# Shaping a minibinder for an Hpt domain-containing protein

The target was an Hpt domain-containing protein from uncultured Tateyamaria sp.

Target sequence: MTQDLIDTATYTELCDAMGADFVAELVNTFLEDAPNMIAALKLGASNGDVDAYRRAAHSIKSNAEVFGAAPLAKQAREMELTGLPVANPPIPTLEAIYADTVRCLRALRDA

Starting minibinder: SKEEIREMLKRIQFYRRIARELFSDNDEAANRVLSAMERVEKFLEESDEPTPTIEKLFDFMINKADDAIEEKEEEEEQ

Modelled complex:
Amino acid sequence: MTQDLIDTATYTELCDAMGADFVAELVNTFLEDAPNMIAALKLGASNGDVDAYRRAAHSIKSNAEVFGAAPLAKQAREMELTGLPVANPPIPTLEAIYADTVRCLRALRDA
Amino acid sequence: SKEEIREMLKRIQFYRRIARELFSDNDEAANRVLSAMERVEKFLEESDEPTPTIEKLFDFMINKADDAIEEKEEEEEQ
Repeated sequence: MTQDLIDTATYTELCDAMGADFVAELVNTFLEDAPNMIAALKLGASNGDVDAYRRAAHSIKSNAEVFGAAPLAKQAREMELTGLPVANPPIPTLEAIYADTVRCLRALRDA
Repeated sequence: SKEEIREMLKRIQFYRRIARELFSDNDEAANRVLSAMERVEKFLEESDEPTPTIEKLFDFMINKADDAIEEKEEEEEQ
């Protein structure tokens, strides 16, 4: 389960390039900011703001890719490409993947 | 904004240009810095916003590249 949410080759390569201590700090920065990106996504959906929704999805995708968080990035990419639907934006799906991703990132940071 | 990302890209590309002129193909440490810069450049090209994560990654990489280039220039002046 943990390894399914993070491409460990991508994460390891990042650590090799920049140092594990720095990547741990980068994880902390992401975990602090990600709730704001998700909130922006929800606000865009609530306001019917197609551009805000797309921009928030794009930010989530690009940040997830830094760490190899492939399922999170894939979900965010699909939301970016399909745009804000008339009803039931798949935000609960994104949040479920995000929660699992957080647990995996904390495990990798603390290993 | 896209403009902020473009300015960050210009700075990385500038350092990569300098590094390629100063480093030999056999300098393993320099090649790791260049590879890391290419990775950061890819992330920037795929971003619309300089989120805190992207900014932190960029700042770290610029400082690391700047230090490596300064050290190389000092060695060659000796």

All structures and binding effects described here, however plausible, were predicted rather than measured.

## The helices facing target L14, M18 and L26

The first variant made the binder swaps R39K, E46R and L57F. On the target, R39 had formed a salt bridge with E13, E46 had hydrogen-bonded through its backbone to H58, and L57 had rested against M18 and L26. The modelled interface deteriorated sharply, leaving no reliable binding position. Phenylalanine may have crowded the space that leucine filled.

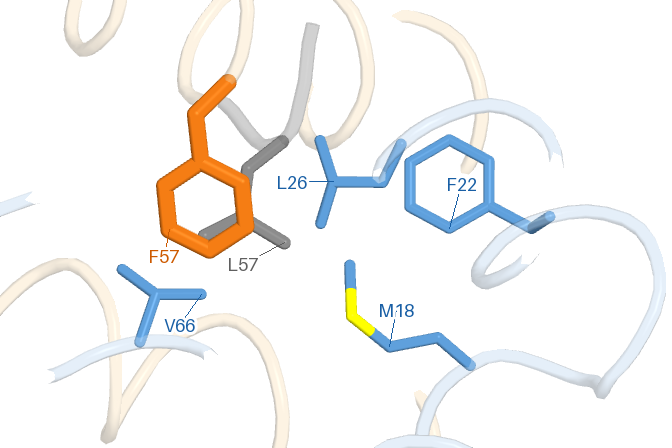
Binder swap L57F, with the old side chain gray, the new one orange, and target M18, F22, L26 and V66 blue. Throughout, dashed lines are the polar contacts of just the one model drawn; the description keeps to bonds found in a majority of the models.

The starting design remained the parent for R39D, E49D and K56A. R39 had paired with target E13, E49 had grazed target S59, and K56 had lain along target F22, E25, L26 and T29. This set was predicted to be very harmful, and the binder's placement became uncertain. Aspartate at 39 could repel target E13, while alanine lacks lysine's long packing surface.

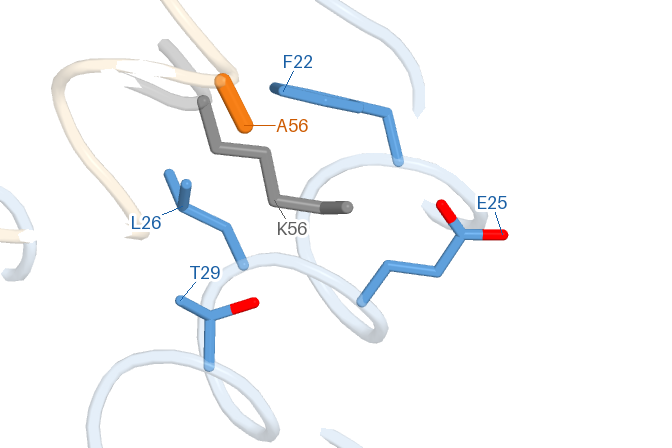
K56A overlaid on the parent's pose, beside target F22, E25, L26 and T29.

Next came A36L, I54K and K64P. A36 had just reached target A17 and M18, I54 had brushed target N63 and V66, and K64 had hydrogen-bonded to the target's A17 backbone. The modelled interface deteriorated severely, with no dependable arrangement. Proline, which lacks a backbone amide hydrogen, may have disrupted the binder's third helix.

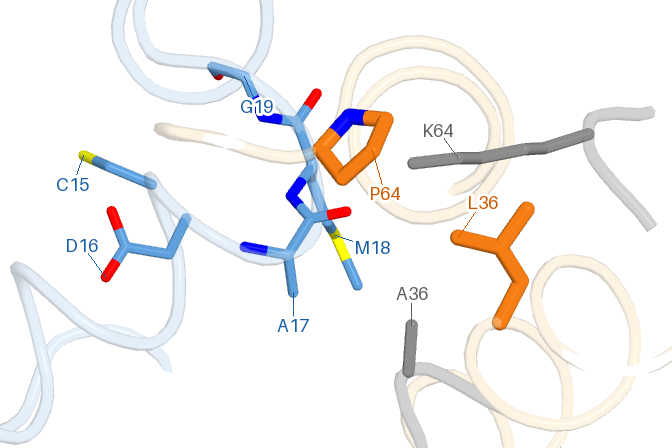
A36L and K64P on the parent's pose, near target D16, A17 and M18.

## The binder loop and its flanks, near target H58 and N63

R39N, D48H and T51N changed the partners of target E13, H58 and N63, respectively. Together they were predicted to be strongly harmful. No trustworthy complex emerged, so contacts could not show which swap mattered.

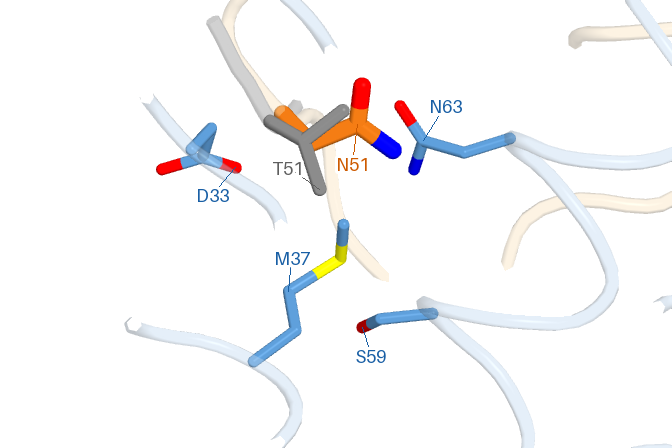
T51N among target D33, M37, S59 and N63.

Another variant combined R39D, P52E and I54V. Besides R39's link to target E13, these affected P52's contact with target D33 and I54's light touch on target N63 and V66. A large deterioration followed in the model, which could not place the binder securely. Both new carboxylates would have faced acidic target residues, making repulsion plausible.

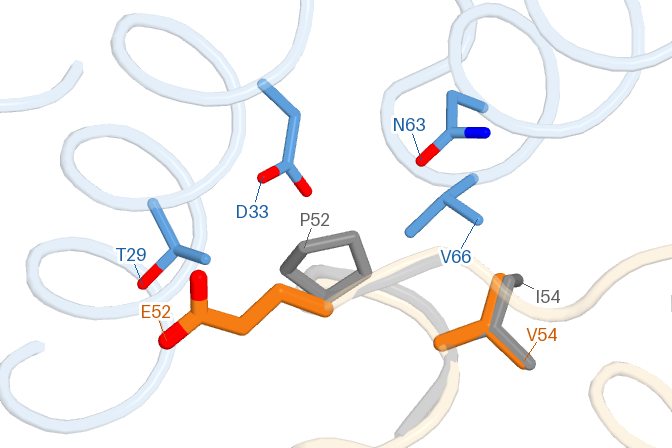
P52E and I54V with target T29, D33, N63 and V66.

A36I, T51K and F60L replaced the alanine near target A17 and M18, the threonine bonded to target N63, and the ring against target M18 and F22. The combination was predicted to be harmful. The binder sat differently, with I36 on target F22 and L26, K51 on target E13, and L60 on target S62, N63 and V66. Losing the small hydroxyl group at 51 perhaps released the original arrangement.

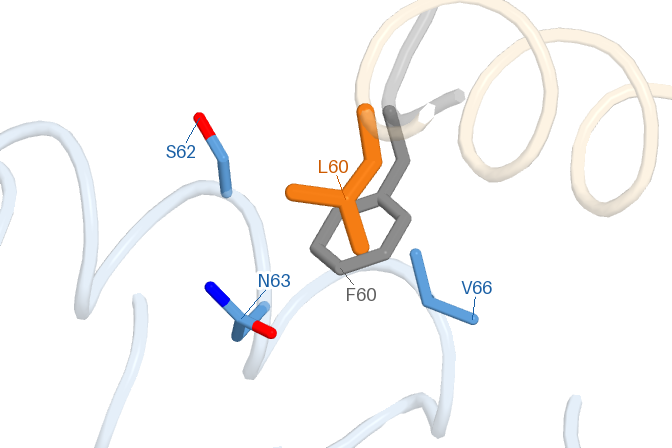
F60L beside target S62, N63 and V66, with the parent laid onto the new pose.

In the variant E46T, D48Y and I54W, both original acids had made backbone hydrogen bonds to target H58, and I54 had skimmed target N63 and V66. These swaps were predicted to be harmless but no better, so the parent stayed. T46 added a hydrogen bond to target H58, Y48 met target R55, and W54 covered target S62 and V66. Binder R39 gained a bond to the target's V66 backbone but lost its salt bridge, and binder K64 lost its hydrogen bond. Gains and losses apparently balanced.

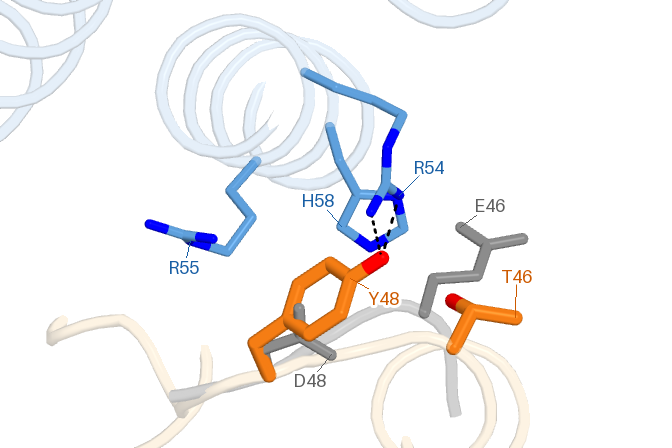
E46T and D48Y near target R54, R55 and H58, with the parent overlaid on the new pose.

E46A, D48L and K56Q altered the same two neighbours of target H58, plus the lysine spanning target F22 to T29. Here the modelled interface deteriorated greatly, and no convincing pose remained. Since 46 and 48 had tolerated other replacements, suspicion fell on losing K56, although that swap was not isolated.

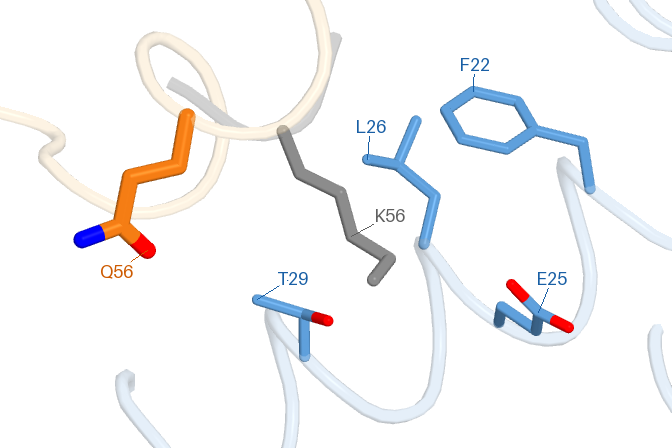
K56Q superimposed on the parent's pose, with target F22, E25, L26 and T29.

F43M, T51G and T53G followed. F43 had touched target V66, both threonines had hydrogen-bonded to target N63, and T53 had also engaged target L26, F30 and F67. The predicted harm was large, with the binding position unresolved. Two glycines probably removed packing and loosened the start of the third helix.

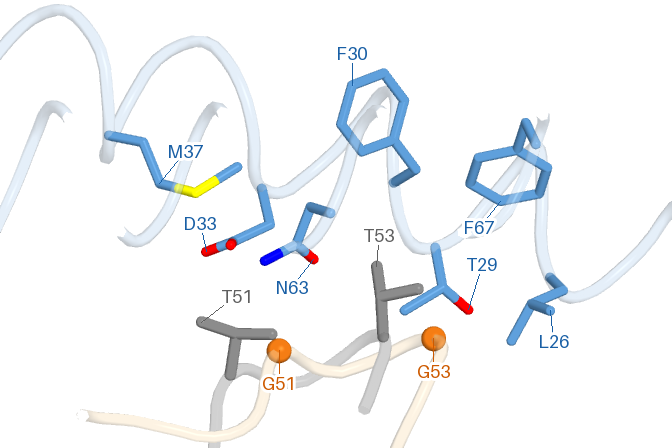
T53G and T51G on the parent's pose, near target L26, F30, N63 and F67.

With T51A, P52N and K64L, the contacts at stake were to target N63, D33 and the A17 backbone, respectively. The trio was predicted to be very harmful and gave no credible complex. Neither alanine nor leucine can make side-chain hydrogen bonds, which may have contributed.

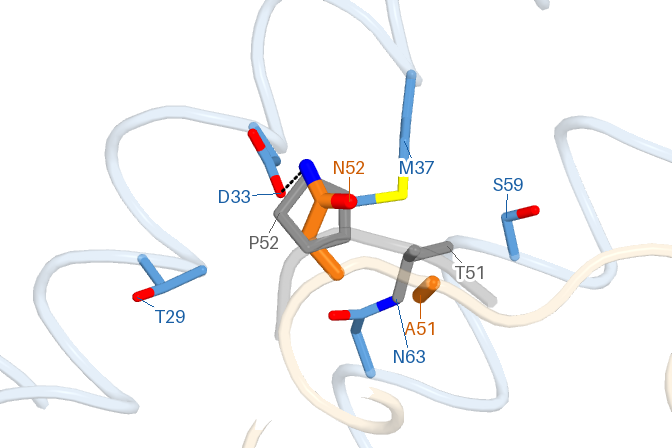
T51A and P52N beside target T29, D33, M37 and N63.

## The third helix, from target D33 to M18

A36V, P52R and F60R were then made together. A36 had scarcely reached target A17 and M18, P52 had leaned on target D33, and F60 had covered target M18 and F22. The modelled interface improved greatly, and this variant became the parent. V36 packed against target L14 and M18, while R52 touched target T29 and formed salt bridges with target E32 and D33. R60 kept the ring's partners and added a hydrogen bond to the target's M18 backbone. Arginine can pack with its stem while bonding through its tip, which probably suited both sites, though no single swap could be credited.

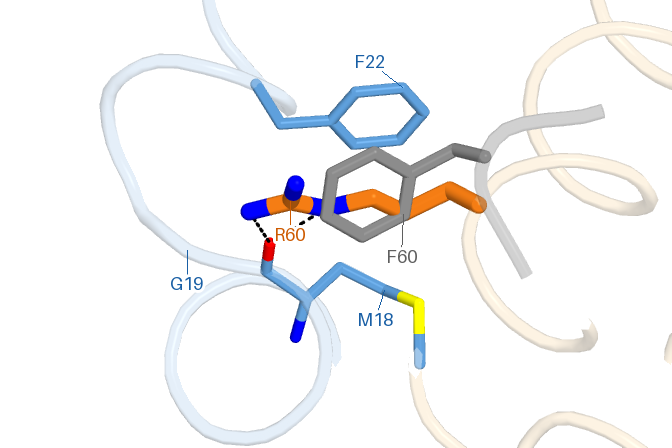
F60R with target M18, G19 and F22.

This parent received R32Q, R52Q and L57F. R32 had rested on target D16 and A17, R52 had paired with target E32 and D33, and L57 had nestled among target L14, M18, L26 and V66. Severe harm was predicted, and the binder found no reliable seat. Lost charge pairing and crowding at 57 were both possible causes.

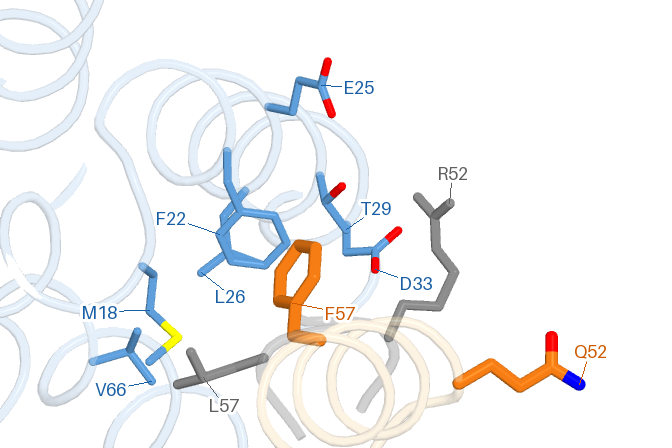
L57F and R52Q on the parent's pose, with target M18, L26, T29 and D33.

R32L, R52K and L57Y revisited those positions and contacts. The modelled interface again deteriorated steeply. L32 made no lasting contact, K52 offered only a backbone hydrogen bond to target D33, and Y57 retained leucine's partners. Binder V36 lost its packing, suggesting that the larger ring had displaced the neighbouring helix. Positive charge at 52 did not by itself preserve the salt bridges.

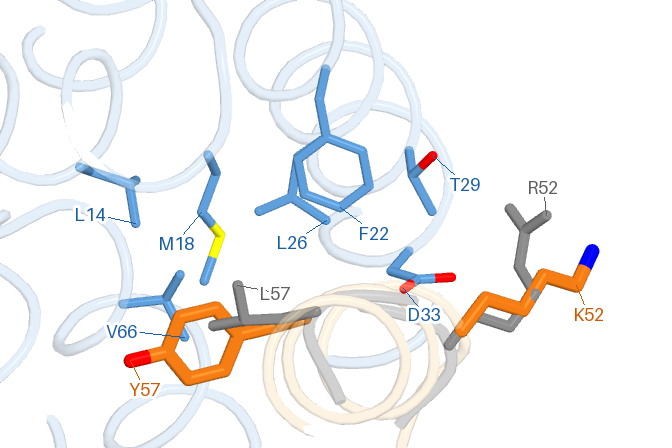
L57Y and R52K among target L14, M18, L26, D33 and V66.

## The polar edges and the hydrophobic centre

S35K, S47N and T51S replaced residues that had hydrogen-bonded to target E13, H58 and N63, respectively; T51 had also touched target M37. The set was predicted to be helpful and was carried forward as the parent. K35 only brushed target E13, but N47 bonded to both target H58 and S62, and S51 kept the bond to target N63. Binder K42 also gained a salt bridge with target E65. This broader polar network may explain the gain.

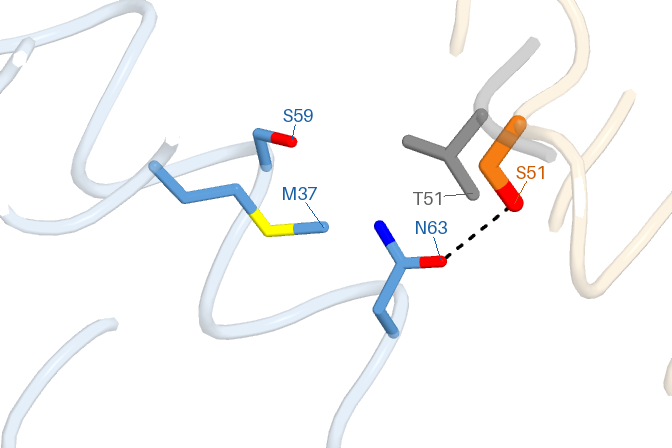
T51S near target M37, S59 and N63.

R32T, R39K and E46D shortened three side chains. R32 had lain against target D16 and A17, R39 had bonded to the target's V66 backbone, and E46 had bonded to target H58. In the model, the interface deteriorated markedly. T32 still touched target A17 and D46 still held target H58, but K39 merely grazed target T10, and binder K42 lost its salt bridge. Lysine may have lacked the reach and branched hydrogen-bonding tip of arginine.

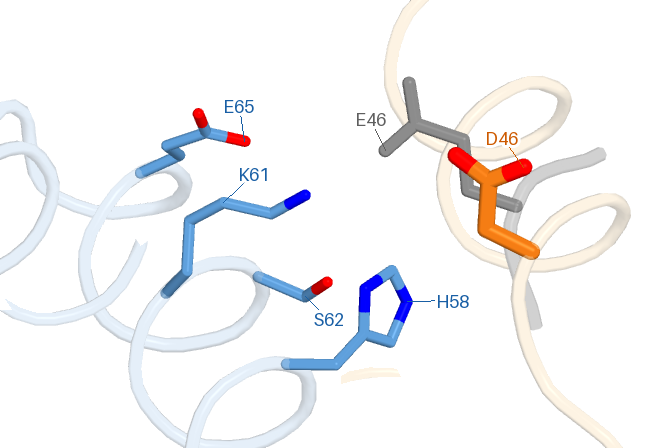
E46D with target H58, K61, S62 and E65.

Q13R, F43L and T53V changed a glutamine with no stable target contact, a ring on target S62 and N63, and a threonine against target L26 and F67. They were predicted to be harmless, without a gain, and were not kept. R13 made no steady contact either, L43 met target S62 and E65, and V53 added target T29, F30 and V66. Extra packing perhaps offset the loss of binder K42's salt bridge.

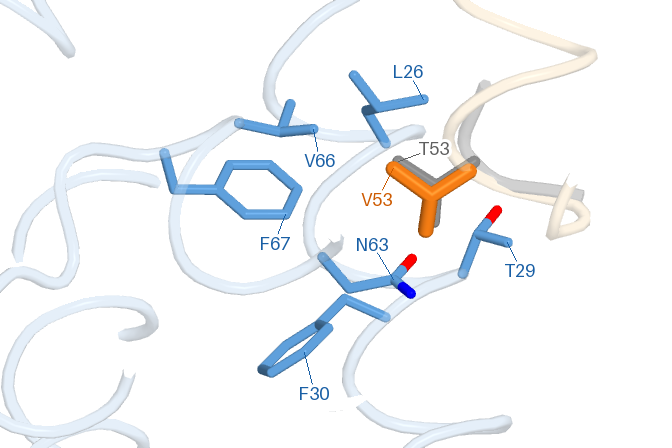
T53V surrounded by target L26, T29, F30, V66 and F67.

Before the swaps R32Y, K42E and R60Y, R32 had contacted target D16 and A17, K42 target E65, and R60 target M18 and F22. The variant was predicted to be highly harmful. Y32 moved to target T10, E13, L14 and V66, E42 only skimmed target H58, and Y60 kept its packing while bonding to the target's A17 backbone. Binder V36 lost its contacts. That disturbance, or reversing the charge opposite target E65, could have been responsible.

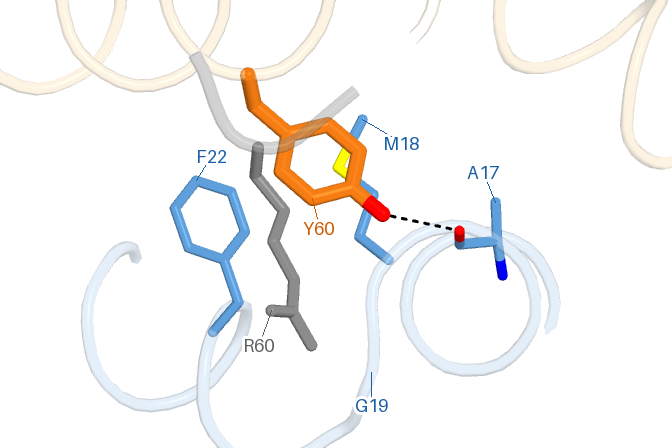
R60Y beside target A17, M18, G19 and F22.

R32L, K35M and L57K replaced the arginine on target D16 and A17, the lysine near target E13, and the leucine against target L14, M18 and L26. The modelled interface deteriorated drastically, leaving no well-defined complex. Placing a charge in that hydrophobic patch was a likely cost.

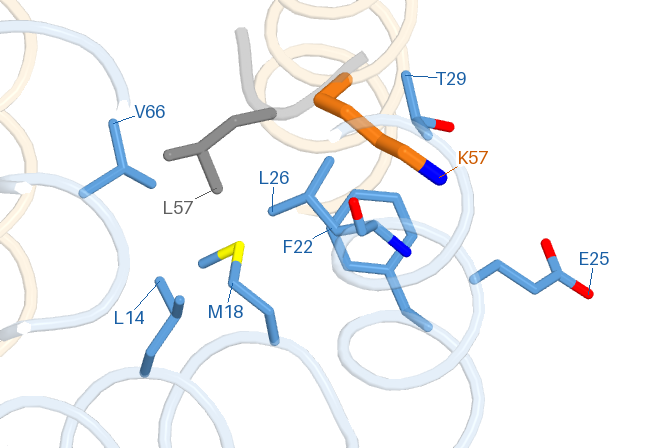
L57K on the parent's pose, among target L14, M18, F22, L26 and V66.

## What this target wants

The best design carried S35K, A36V, S47N, T51S, P52R and F60R, and its predicted interface was far better than the starting one.

Final sequence: SKEEIREMLKRIQFYRRIARELFSDNDEAANRVLKVMERVEKFLEENDEPSRTIEKLFDRMINKADDAIEEKEEEEEQ

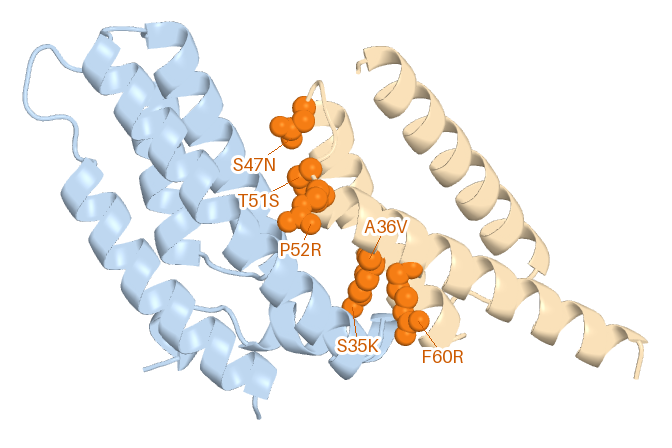
The final complex, with the target pale blue, the binder pale orange, and side chains changed from the start as orange spheres.

The predictions favored moderately sized aliphatic side chains at binder 36 and 57 against target L14 and M18, with threonine or valine at 53 against target L26 and F67. Around this centre, they favored arginine at 52 for target E32 and D33, and at 39 and 60 for the target's backbone. Along the polar edge, they favored lysine at 42 opposite target E65, asparagine at 47 for target H58 and S62, and a small hydroxyl side chain at 51 for target N63.

The predictions disfavored variants with aromatic or charged residues at binder 57, acids at 39, 42 or 52, glycines at 51 and 53, or replacements of binder R32, R39, K56 or K64. Because swaps always came in groups, each of these preferences remains an inference.